Biochemist: A histidine on one of the target's helices sits in the middle of this site. The target is an antibiotic biosynthesis monooxygenase from an Anaerolineales bacterium.

Its sequence: MYGTIAKVTAQPDKIEALRALAARLELAPGQIARYVYRMDANPQEYMLVAVFENRAAYQANATSPAQHKRFMELRSLLTADPEWHDGDIVDSQVQ

The starting 68-residue minibinder: HNLSEEELRALLAEMVRYLQRFIPPGDSEAIVAMVLDYFRYYVEEEGEEVDEELAEKVERIVRELLSQ

Modelled complex:
Amino acid sequence: MYGTIAKVTAQPDKIEALRALAARLELAPGQIARYVYRMDANPQEYMLVAVFENRAAYQANATSPAQHKRFMELRSLLTADPEWHDGDIVDSQVQ
Amino acid sequence: HNLSEEELRALLAEMVRYLQRFIPPGDSEAIVAMVLDYFRYYVEEEGEEVDEELAEKVERIVRELLSQ
């Protein structure tokens, strides 16, 4: 499995718009899971977690025009570019 | 979206930065092709077309951006 953990900071007046955007996103082809954390220390900070079957599936989605359009919608709600932390998922357990 | 020359260049620069997360720095022709694909996608979603003259302009600007 492969994915990203992205730290994003919502503009103060866009928090509800960010949550609405997240709620209507669907999983992409080859995406296993998505988690959206609102950080306890700062409610404008979110960690966006995406889990894909493999790196190829992650990159195919990430480089698609449709995903770039979705990224631009997200970006319009943020104070800065996301901090991307892409990597292999080397251990996982789910019930 | 209606774009001045300055706005067009800024949009294309953003697309280049976005794609550079995924495409090796030396593969400039892949970036040119994919930025053109992004631009066509946006224009066609607005119900318009990218004619040959505009496509060549986009490619030229992207090559300039990559050459710094």
């Amino acid at each position: 499995m492969y994915g990203t953990i992205a730290k994003v900071t919502a503009q103060p007046d866009k928090i509800e718009a960010l949550r609405a955007l997240a709620a209507r996103l669907e999983l992409a082809p080859g995406q296993i899971a998505r988690y959206v954390y609102r950080m306890d220390a700062n409610p404008q900070e979110y960690m966006l977690v995406a889990v894909f079957e493999n790196r190829a599936a992650y990159q195919a989605n990430a480089t698609s025009p449709a995903q770039h359009k979705r990224f631009m919608e997200l970006r319009s709600l943020l104070t800065a570019d996301p901090e991307w932390h892409d990597g292999d998922i080397v251990d996982s357990q789910v019930q | 979206h209606n774009l001045s020359e300055e706005e067009l260049r800024a949009l294309l620069a953003e697309m280049v930065r976005y794609l550079q997360r995924f495409i090796p720095p030396g593969d400039s022709e892949a970036i040119v092709a994919m930025v053109l694909d992004y631009f066509r996608y946006y224009v066609e979603e607005e119900g318009e077309e990218v004619d040959e003259e505009l496509a060549e302009k986009v490619e030229r600007i992207v090559r300039e951006l990559l050459s710094q």

How do they meet?

Structural biologist: The binder's first two helices flank that histidine, His68, and reach along the target from Tyr58 to Met72 and across to Trp84 on a strand. Every structure here is predicted, and each effect on binding is a computed judgment of that interface, not a measurement.

Biochemist: The first design makes R21I, Y38L and Y41D in the binder. Arg21 touches the target's Tyr58, Trp84 and Asp86; Tyr38, its Thr63, Pro65 and His68; Tyr41, its Pro65, Ala66 and Lys69.

Structural biologist: Predicted binding is much weaker. Ile21 keeps only Trp84, and Leu38 loses Thr63. Asp41 pairs with the target's Lys69, but that probably cannot replace the lost hydrogen bonds and aromatic surface.

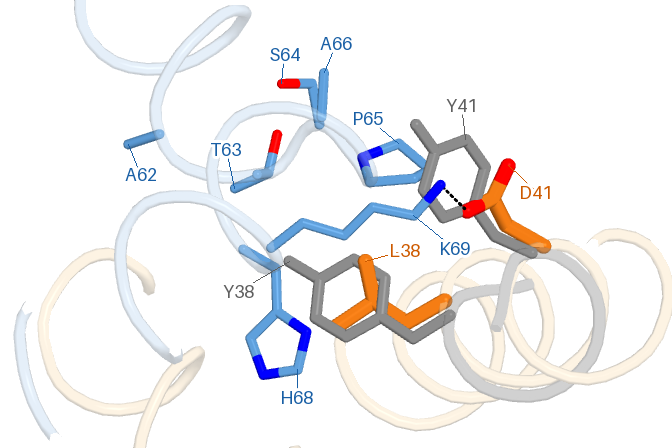
Y38L and Y41D near Thr63, Pro65 and Lys69, with old side chains gray, new ones orange and target residues blue. Only one of the repeated predictions is pictured each time, with dashes for its possible hydrogen bonds; the text goes by what most predictions agree on, which may be fewer bonds.

Biochemist: Back to the start, with Y18F, D37R, Y42F and E45I. Tyr18 hydrogen-bonds to the target's Ala62 backbone, Tyr42 to His68 and Lys69; Asp37 grazes Pro65, and Glu45 pairs with Lys69.

Structural biologist: This is expected to hurt. Both rings stay against His68 and Arg37 meets Pro65, but the hydroxyl bonds and Glu45's salt bridge disappear, suggesting that these polar links matter.

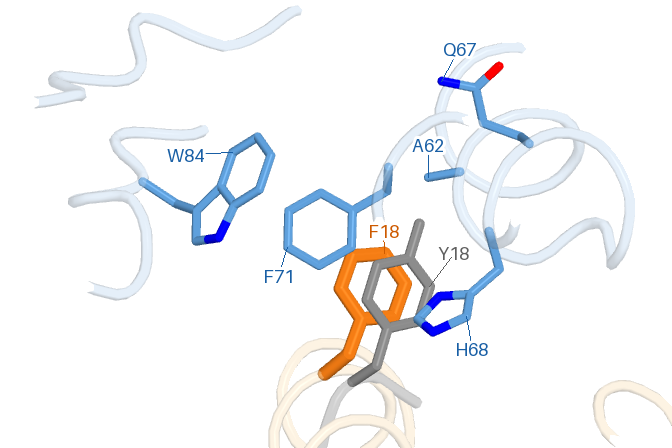
Y18F beside the target's Ala62, His68 and Phe71.

Biochemist: What about R21Y, M34S and Y38T? Arg21 bridges to the target's Asp86, while Met34 and Tyr38 cover its Thr63.

Structural biologist: The modelled interface deteriorates sharply. Tyr21, Ser34 and Thr38 hydrogen-bond to the target's Trp84, Thr63 and His68 respectively. The lost salt bridge and thinner packing around Thr63 may outweigh those bonds.

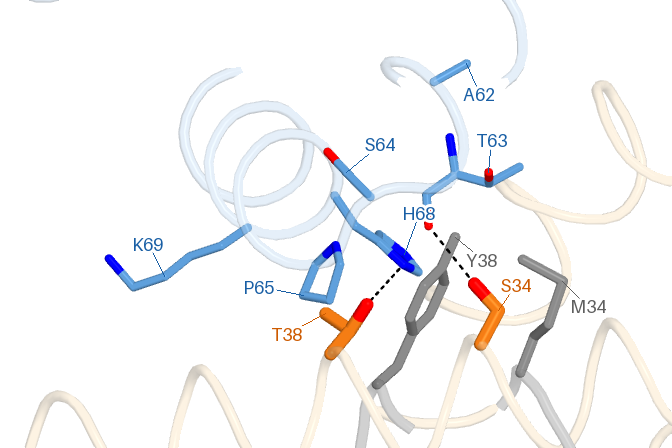
Y38T and M34S near the target's Thr63, Pro65 and His68.

Biochemist: Next are M15L, L19E, R21A and E45Q. The original residues contact the target's His68, Thr63, Trp84 and Lys69, respectively.

Structural biologist: They are predicted to be strongly deleterious, and the binder has no reliable placement. Removing salt-bridging charges while putting a carboxylate at a hydrophobic contact could be responsible.

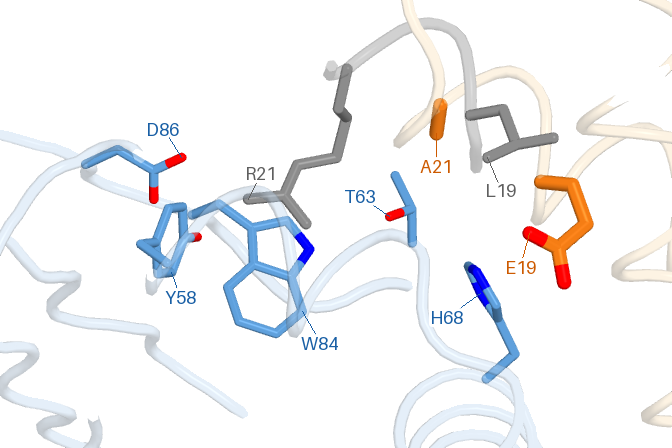
R21A and L19E with the target's Thr63, Trp84 and Asp86.

Biochemist: And M15I, F22Y and Y38F? Met15 rests on the target's His68, Phe22 on Tyr58, Ala62 and Thr63, and Tyr38 hydrogen-bonds to the Thr63 backbone.

Structural biologist: The modelled interface improves, making this the best design so far. Phe38 gives up that bond but spans the target's Thr63, Ser64, Pro65 and His68. Tyr22 adds a backbone hydrogen bond to Gln59, Ile15 only brushes His68, and the binder's Arg17 pairs with Asp81. The rings may seat better, though no substitution is isolated.

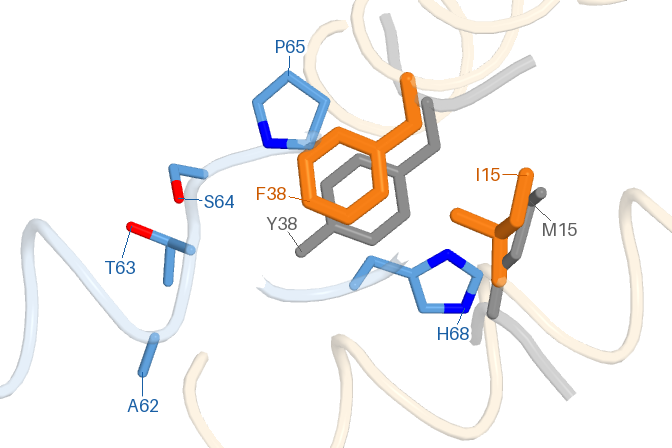
Y38F and M15I around the target's Thr63, Pro65 and His68.

Biochemist: On that new base come E14D, Y41W and S67A. Glu14 lies against the target's Met72, Tyr41 against Pro65 and Ala66; the binder's Ser67 has no steady partner.

Structural biologist: Expect these to hurt considerably. Trp41 adds the target's Lys69, and Asp14 pairs with Arg75 but approaches the like-charged Asp81. The binder's Tyr22 and Phe38 leave Thr63, suggesting an unfavorable shift.

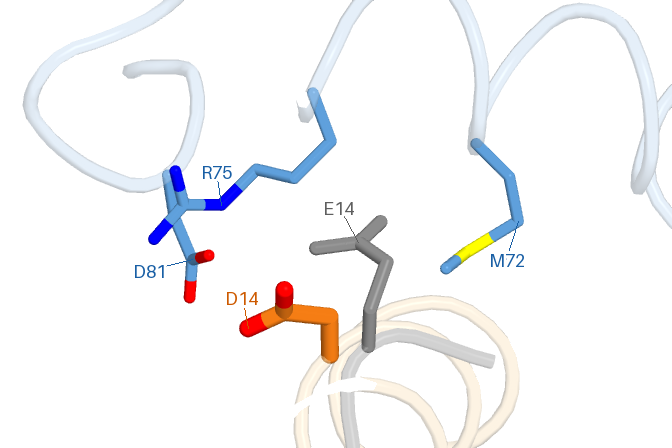
E14D near the target's Met72, Arg75 and Asp81, with the old binder laid onto the new pose.

Biochemist: How about R17Q, Y18A, R21A and E45M? Arg17, Arg21 and Glu45 form salt bridges with the target, and Tyr18 fits against its Ala62, His68 and Phe71.

Structural biologist: Predicted binding falls steeply, with no dependable docking arrangement. Stripping a central ring along with those charges plausibly leaves too little to orient the binder.

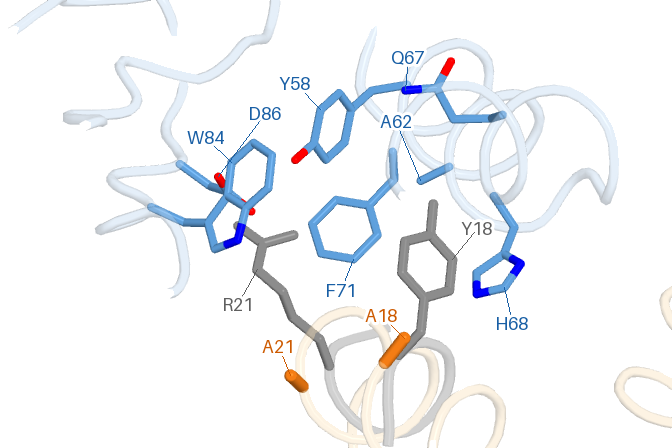
Y18A and R21A near the target's Ala62, Phe71 and Trp84, with the variant laid onto the earlier pose.

Biochemist: Take Y18H, R21P, Y41F and E45S. The old residues contact the target's Phe71, Trp84, Pro65 and Lys69, respectively.

Structural biologist: The set is predicted to be highly deleterious. His18 keeps the bond to the target's Ala62 but loses Phe71. Phe41 retains its packing, and Ser45 hydrogen-bonds to Lys69. Pro21 has no lasting contact and, lacking an amide hydrogen, may disturb its helix.

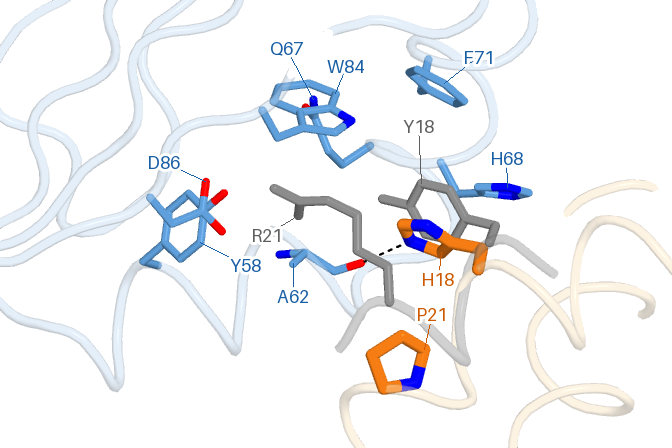
Y18H and R21P near the target's Ala62, Phe71 and Trp84.

Biochemist: Then R17K, F38I and Y41F? Arg17 pairs with the target's Asp81, Phe38 covers Thr63 through Pro65 plus His68, and Tyr41 touches Pro65 and Ala66.

Structural biologist: The change is predicted to be neutral and is not kept. Lys17 preserves the salt bridge, Ile38 retains the target's Pro65 and His68, and Phe41 trades Ala66 for Lys69. A restored bond from the binder's Glu14 to His68 may offset lost packing.

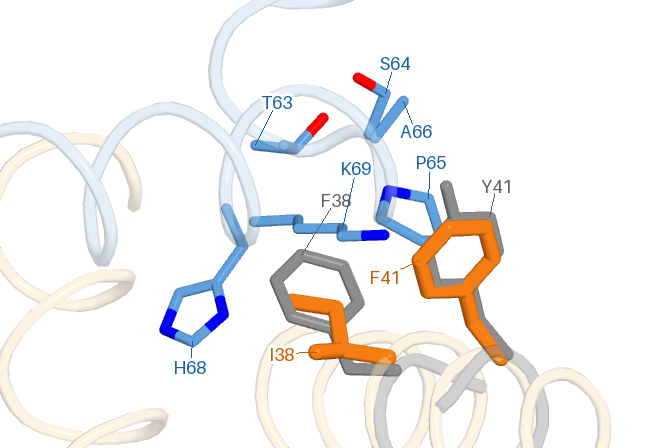
F38I and Y41F beside the target's Pro65, His68 and Lys69.

Biochemist: Consider I15V, R17L, Y22F and Y42F. Ile15 skims the target's His68, Arg17 meets Asp81, Tyr22 lies over Tyr58, and Tyr42 bonds to His68 and Lys69.

Structural biologist: Predicted binding is far weaker. Val15 and Phe22 reproduce their predecessors' contacts, even the backbone bond to the target's Gln59. Likelier causes are Leu17 abandoning Asp81 and Phe42 losing its hydrogen bonds.

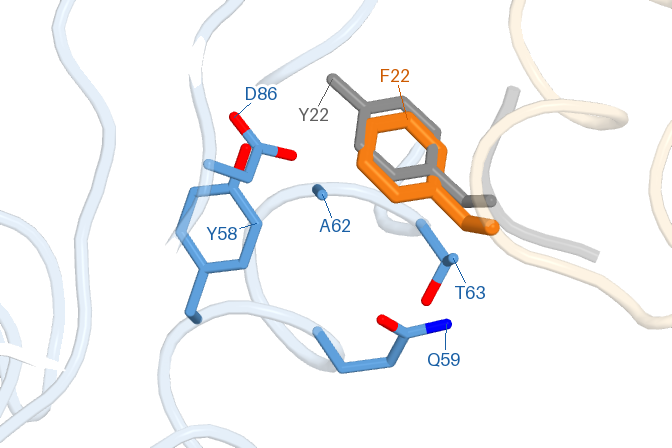
Y22F against the target's Tyr58, Gln59, Ala62 and Thr63.

Biochemist: What of R17K, Y18L, R21Y and F38L? Arg17 and Arg21 reach the target's Asp81 and Asp86, while Tyr18 and Phe38 flank His68.

Structural biologist: These are expected to hurt badly, and the binder's position becomes uncertain. Leucines may be poor stand-ins for both flat rings at once, especially with Arg21 also gone.

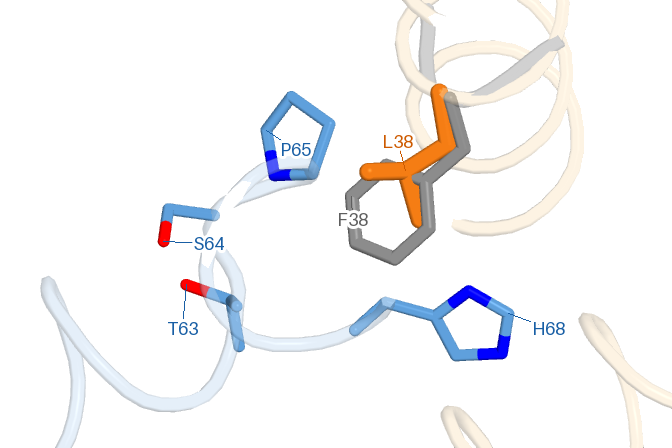
F38L near the target's Thr63, Pro65 and His68, with the variant laid onto the earlier pose.

Biochemist: Now H1M, M34K, D37E and Y41W. Met34 touches the target's Thr63, and Tyr41 its Pro65 and Ala66; His1 and Asp37 have no steady partners.

Structural biologist: Predicted binding is stronger, and this becomes the best design so far. Lys34 lies against the target's Thr63 and hydrogen-bonds to its backbone, while Trp41 extends to Lys69. Glu37 grazes Pro65 and Met1 stays free. The added bond and broader ring may outweigh the loss of the binder's Glu45 salt bridge.

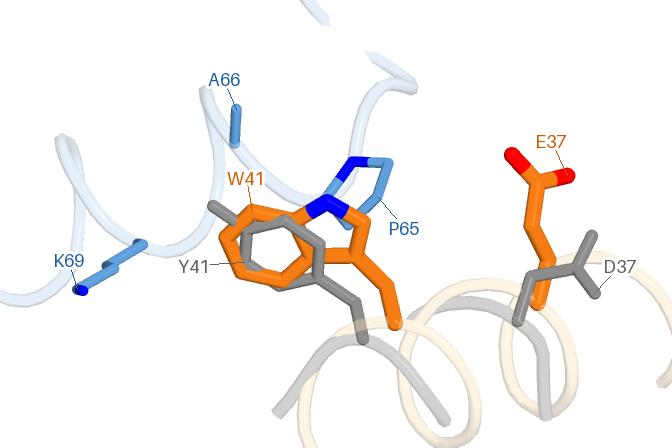
Y41W and D37E beside the target's Pro65, Ala66 and Lys69.

Biochemist: From there, E14D, R17K and F39Y? Glu14 touches the target's Met72, Arg17 pairs with Asp81, and Phe39 has no regular contact.

Structural biologist: The modelled interface deteriorates. Lys17 holds its salt bridge and Tyr39 remains unengaged, but Asp14 only skims the target's His68 and Met72, perhaps because it is shorter.

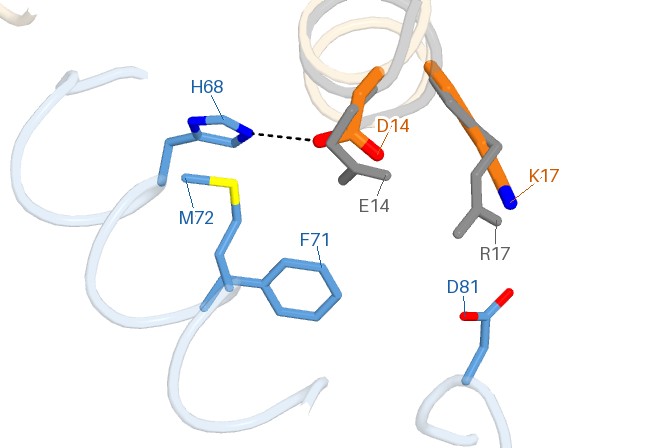
E14D and R17K near the target's His68, Met72 and Asp81.

Biochemist: Suppose L11M accompanies E14D and F39Y. Of the old residues, only Glu14 steadily touches the target, at Met72.

Structural biologist: That is predicted to be deleterious. Met11 reaches the target's Met72, and Asp14 sits by Arg75 and Asp81. The binder's Leu19, Lys34 and Phe38 lose packing against Thr63, so gains at one end seem to cost the other.

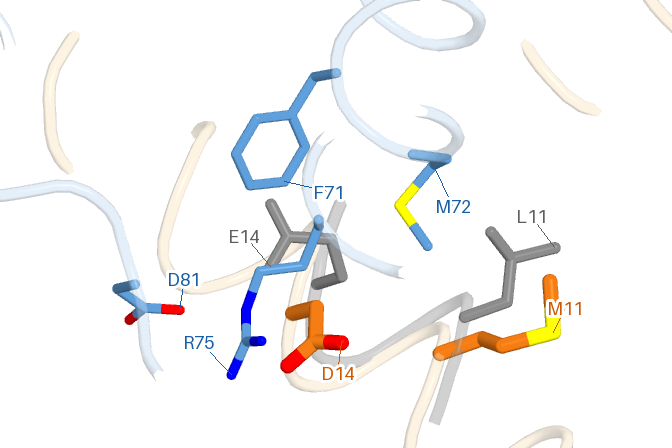
E14D and L11M near the target's Met72, Arg75 and Asp81, with the old binder laid onto the new pose.

Biochemist: And L11M and E14D with S28V? Ser28, like Leu11, lacks a steady partner, while Glu14 has the target's Met72.

Structural biologist: Predicted binding drops markedly. Met11 takes Met72, Asp14 again sits by the target's Arg75 and Asp81, and the binder's Leu19 and Phe38 leave Thr63. Val28 makes no lasting contact, so the interface does not explain the larger drop.

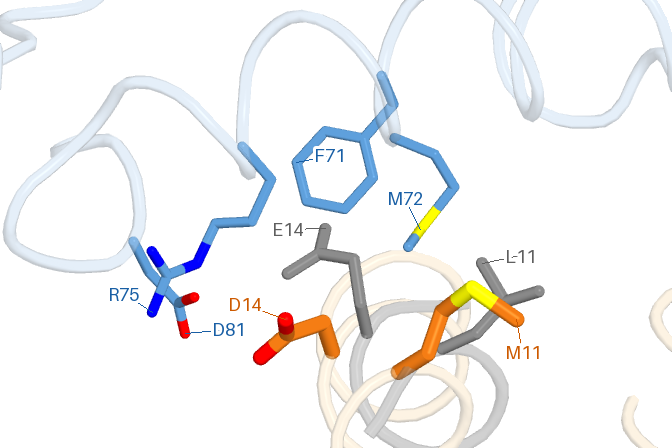
E14D and L11M by the target's Phe71, Met72 and Arg75, with the old binder laid onto the new pose.

Biochemist: Another design combines E14D, G26S and K57R. Glu14 rests on the target's Met72; loop residue Gly26 and third-helix Lys57 have no steady contacts.

Structural biologist: The modelled interface deteriorates greatly. Ser26 and Arg57 stay unengaged, Asp14 meets the target's Arg75 near Asp81, and packing on Thr63 thins again. Every design with Asp14 fares worse, which implicates it, although it never appears alone.

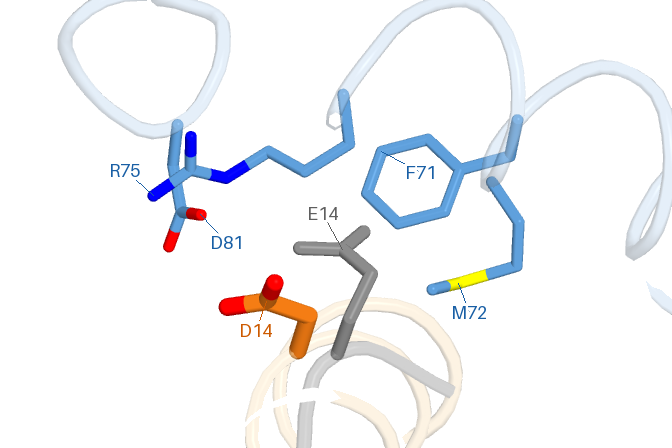
E14D beside the target's Met72, Arg75 and Asp81, with the old binder laid onto the new pose.

Biochemist: What happens with R17L, E37M and Y42W? Arg17 pairs with the target's Asp81, Glu37 brushes Pro65, and Tyr42 hydrogen-bonds to His68 and Lys69.

Structural biologist: A large loss of binding is predicted. Met37 settles on the target's Pro65 and Trp42 reaches Met72, but the salt bridge and Tyr42's hydrogen bonds vanish. Extra hydrophobic contact apparently cannot replace them.

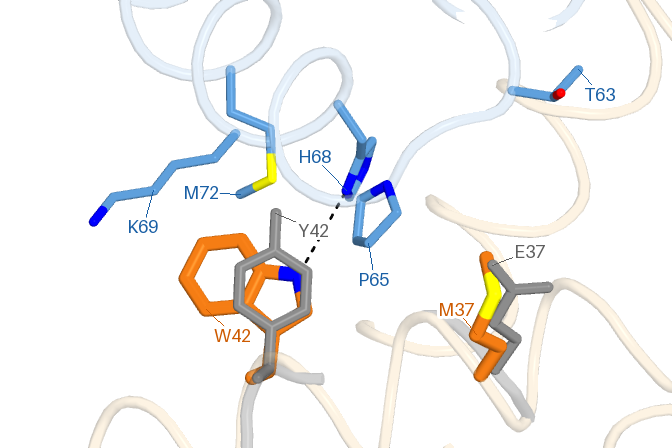
Y42W and E37M near the target's Pro65, His68, Lys69 and Met72.

Biochemist: How do E14F, R17K, F38I and L54E fare? Glu14 contacts the target's Met72, Arg17 its Asp81, and Phe38 its Thr63 through Pro65 and His68; Leu54 has no steady target partner.

Structural biologist: They are expected to hurt severely. Phe14 spreads over the target's His68, Phe71, Met72 and Arg75, Lys17 keeps Asp81, and Ile38 loses Thr63 and Ser64. R17K and F38I appeared in the neutral design, so suspicion falls on bulky Phe14 or on Glu54, whose charge might destabilize the binder's fold.

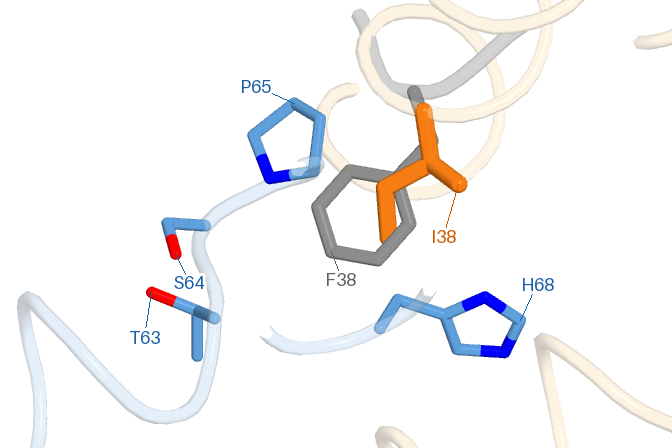
F38I beside the target's Thr63, Ser64, Pro65 and His68.

Biochemist: And E14M, I15L, R21L and K34L? The old residues touch the target's Met72, His68, Trp84 and Thr63, respectively.

Structural biologist: Predicted binding is substantially weaker. Met14 moves to the target's Arg75, and the leucines keep their predecessors' partners. Yet hydrogen bonds from position 34 to Thr63 and from the binder's Tyr18 to Ala62 disappear, probably loosening the hold on that backbone.

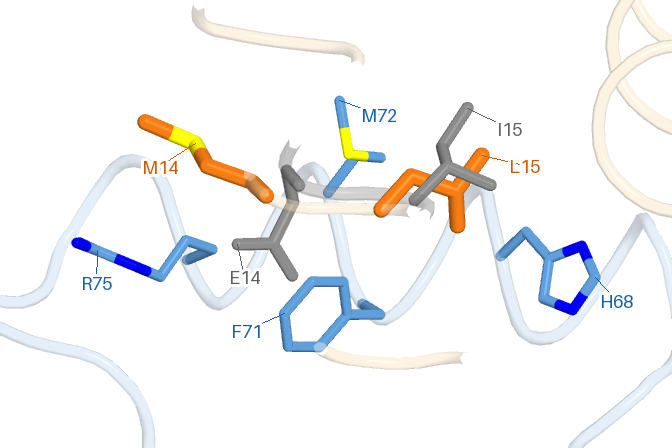
E14M and I15L near the target's His68, Met72 and Arg75, with the old binder laid onto the new pose.

Biochemist: Which design is best overall?

Structural biologist: The one carrying M15I, F22Y and Y38F together with H1M, M34K, D37E and Y41W. Its interface is confidently predicted, with stronger expected binding than the start.

Its sequence: MNLSEEELRALLAEIVRYLQRYIPPGDSEAIVAKVLEFFRWYVEEEGEEVDEELAEKVERIVRELLSQ

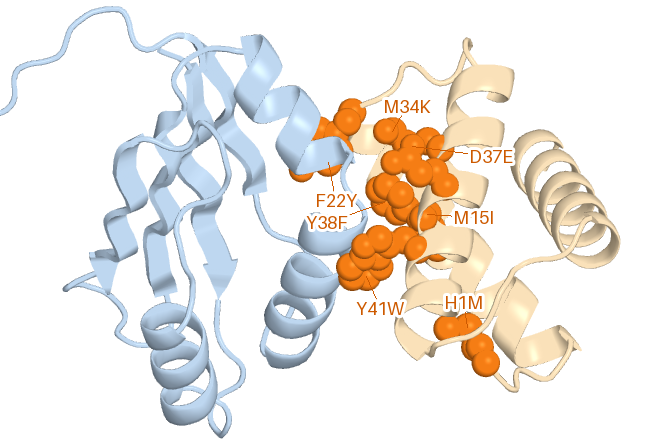
The final complex, target pale blue and binder pale orange, with side chains that differ from the start as orange spheres.

Biochemist: So what does this target want from a binder?

Structural biologist: The predictions favor aromatic rings over its helical surface, secured by polar bonds. That means tyrosine at binder position 18 for Ala62, His68 and Phe71, and at 42 for His68 and Lys69. They favor a ring at 22 over Tyr58, phenylalanine at 38 and tryptophan at 41 around Pro65, and Leu19 and Lys34 against Thr63. At the edges, they favor Glu14 by Met72, a positive charge at 17 for Asp81, and Arg21 on Trp84.

These preferences come from grouped substitutions, so each is an inference. The predictions argue against shortening Glu14, replacing Arg21, removing the hydroxyls at 18 and 42, or gaining peripheral contacts at the expense of those around the target's Thr63.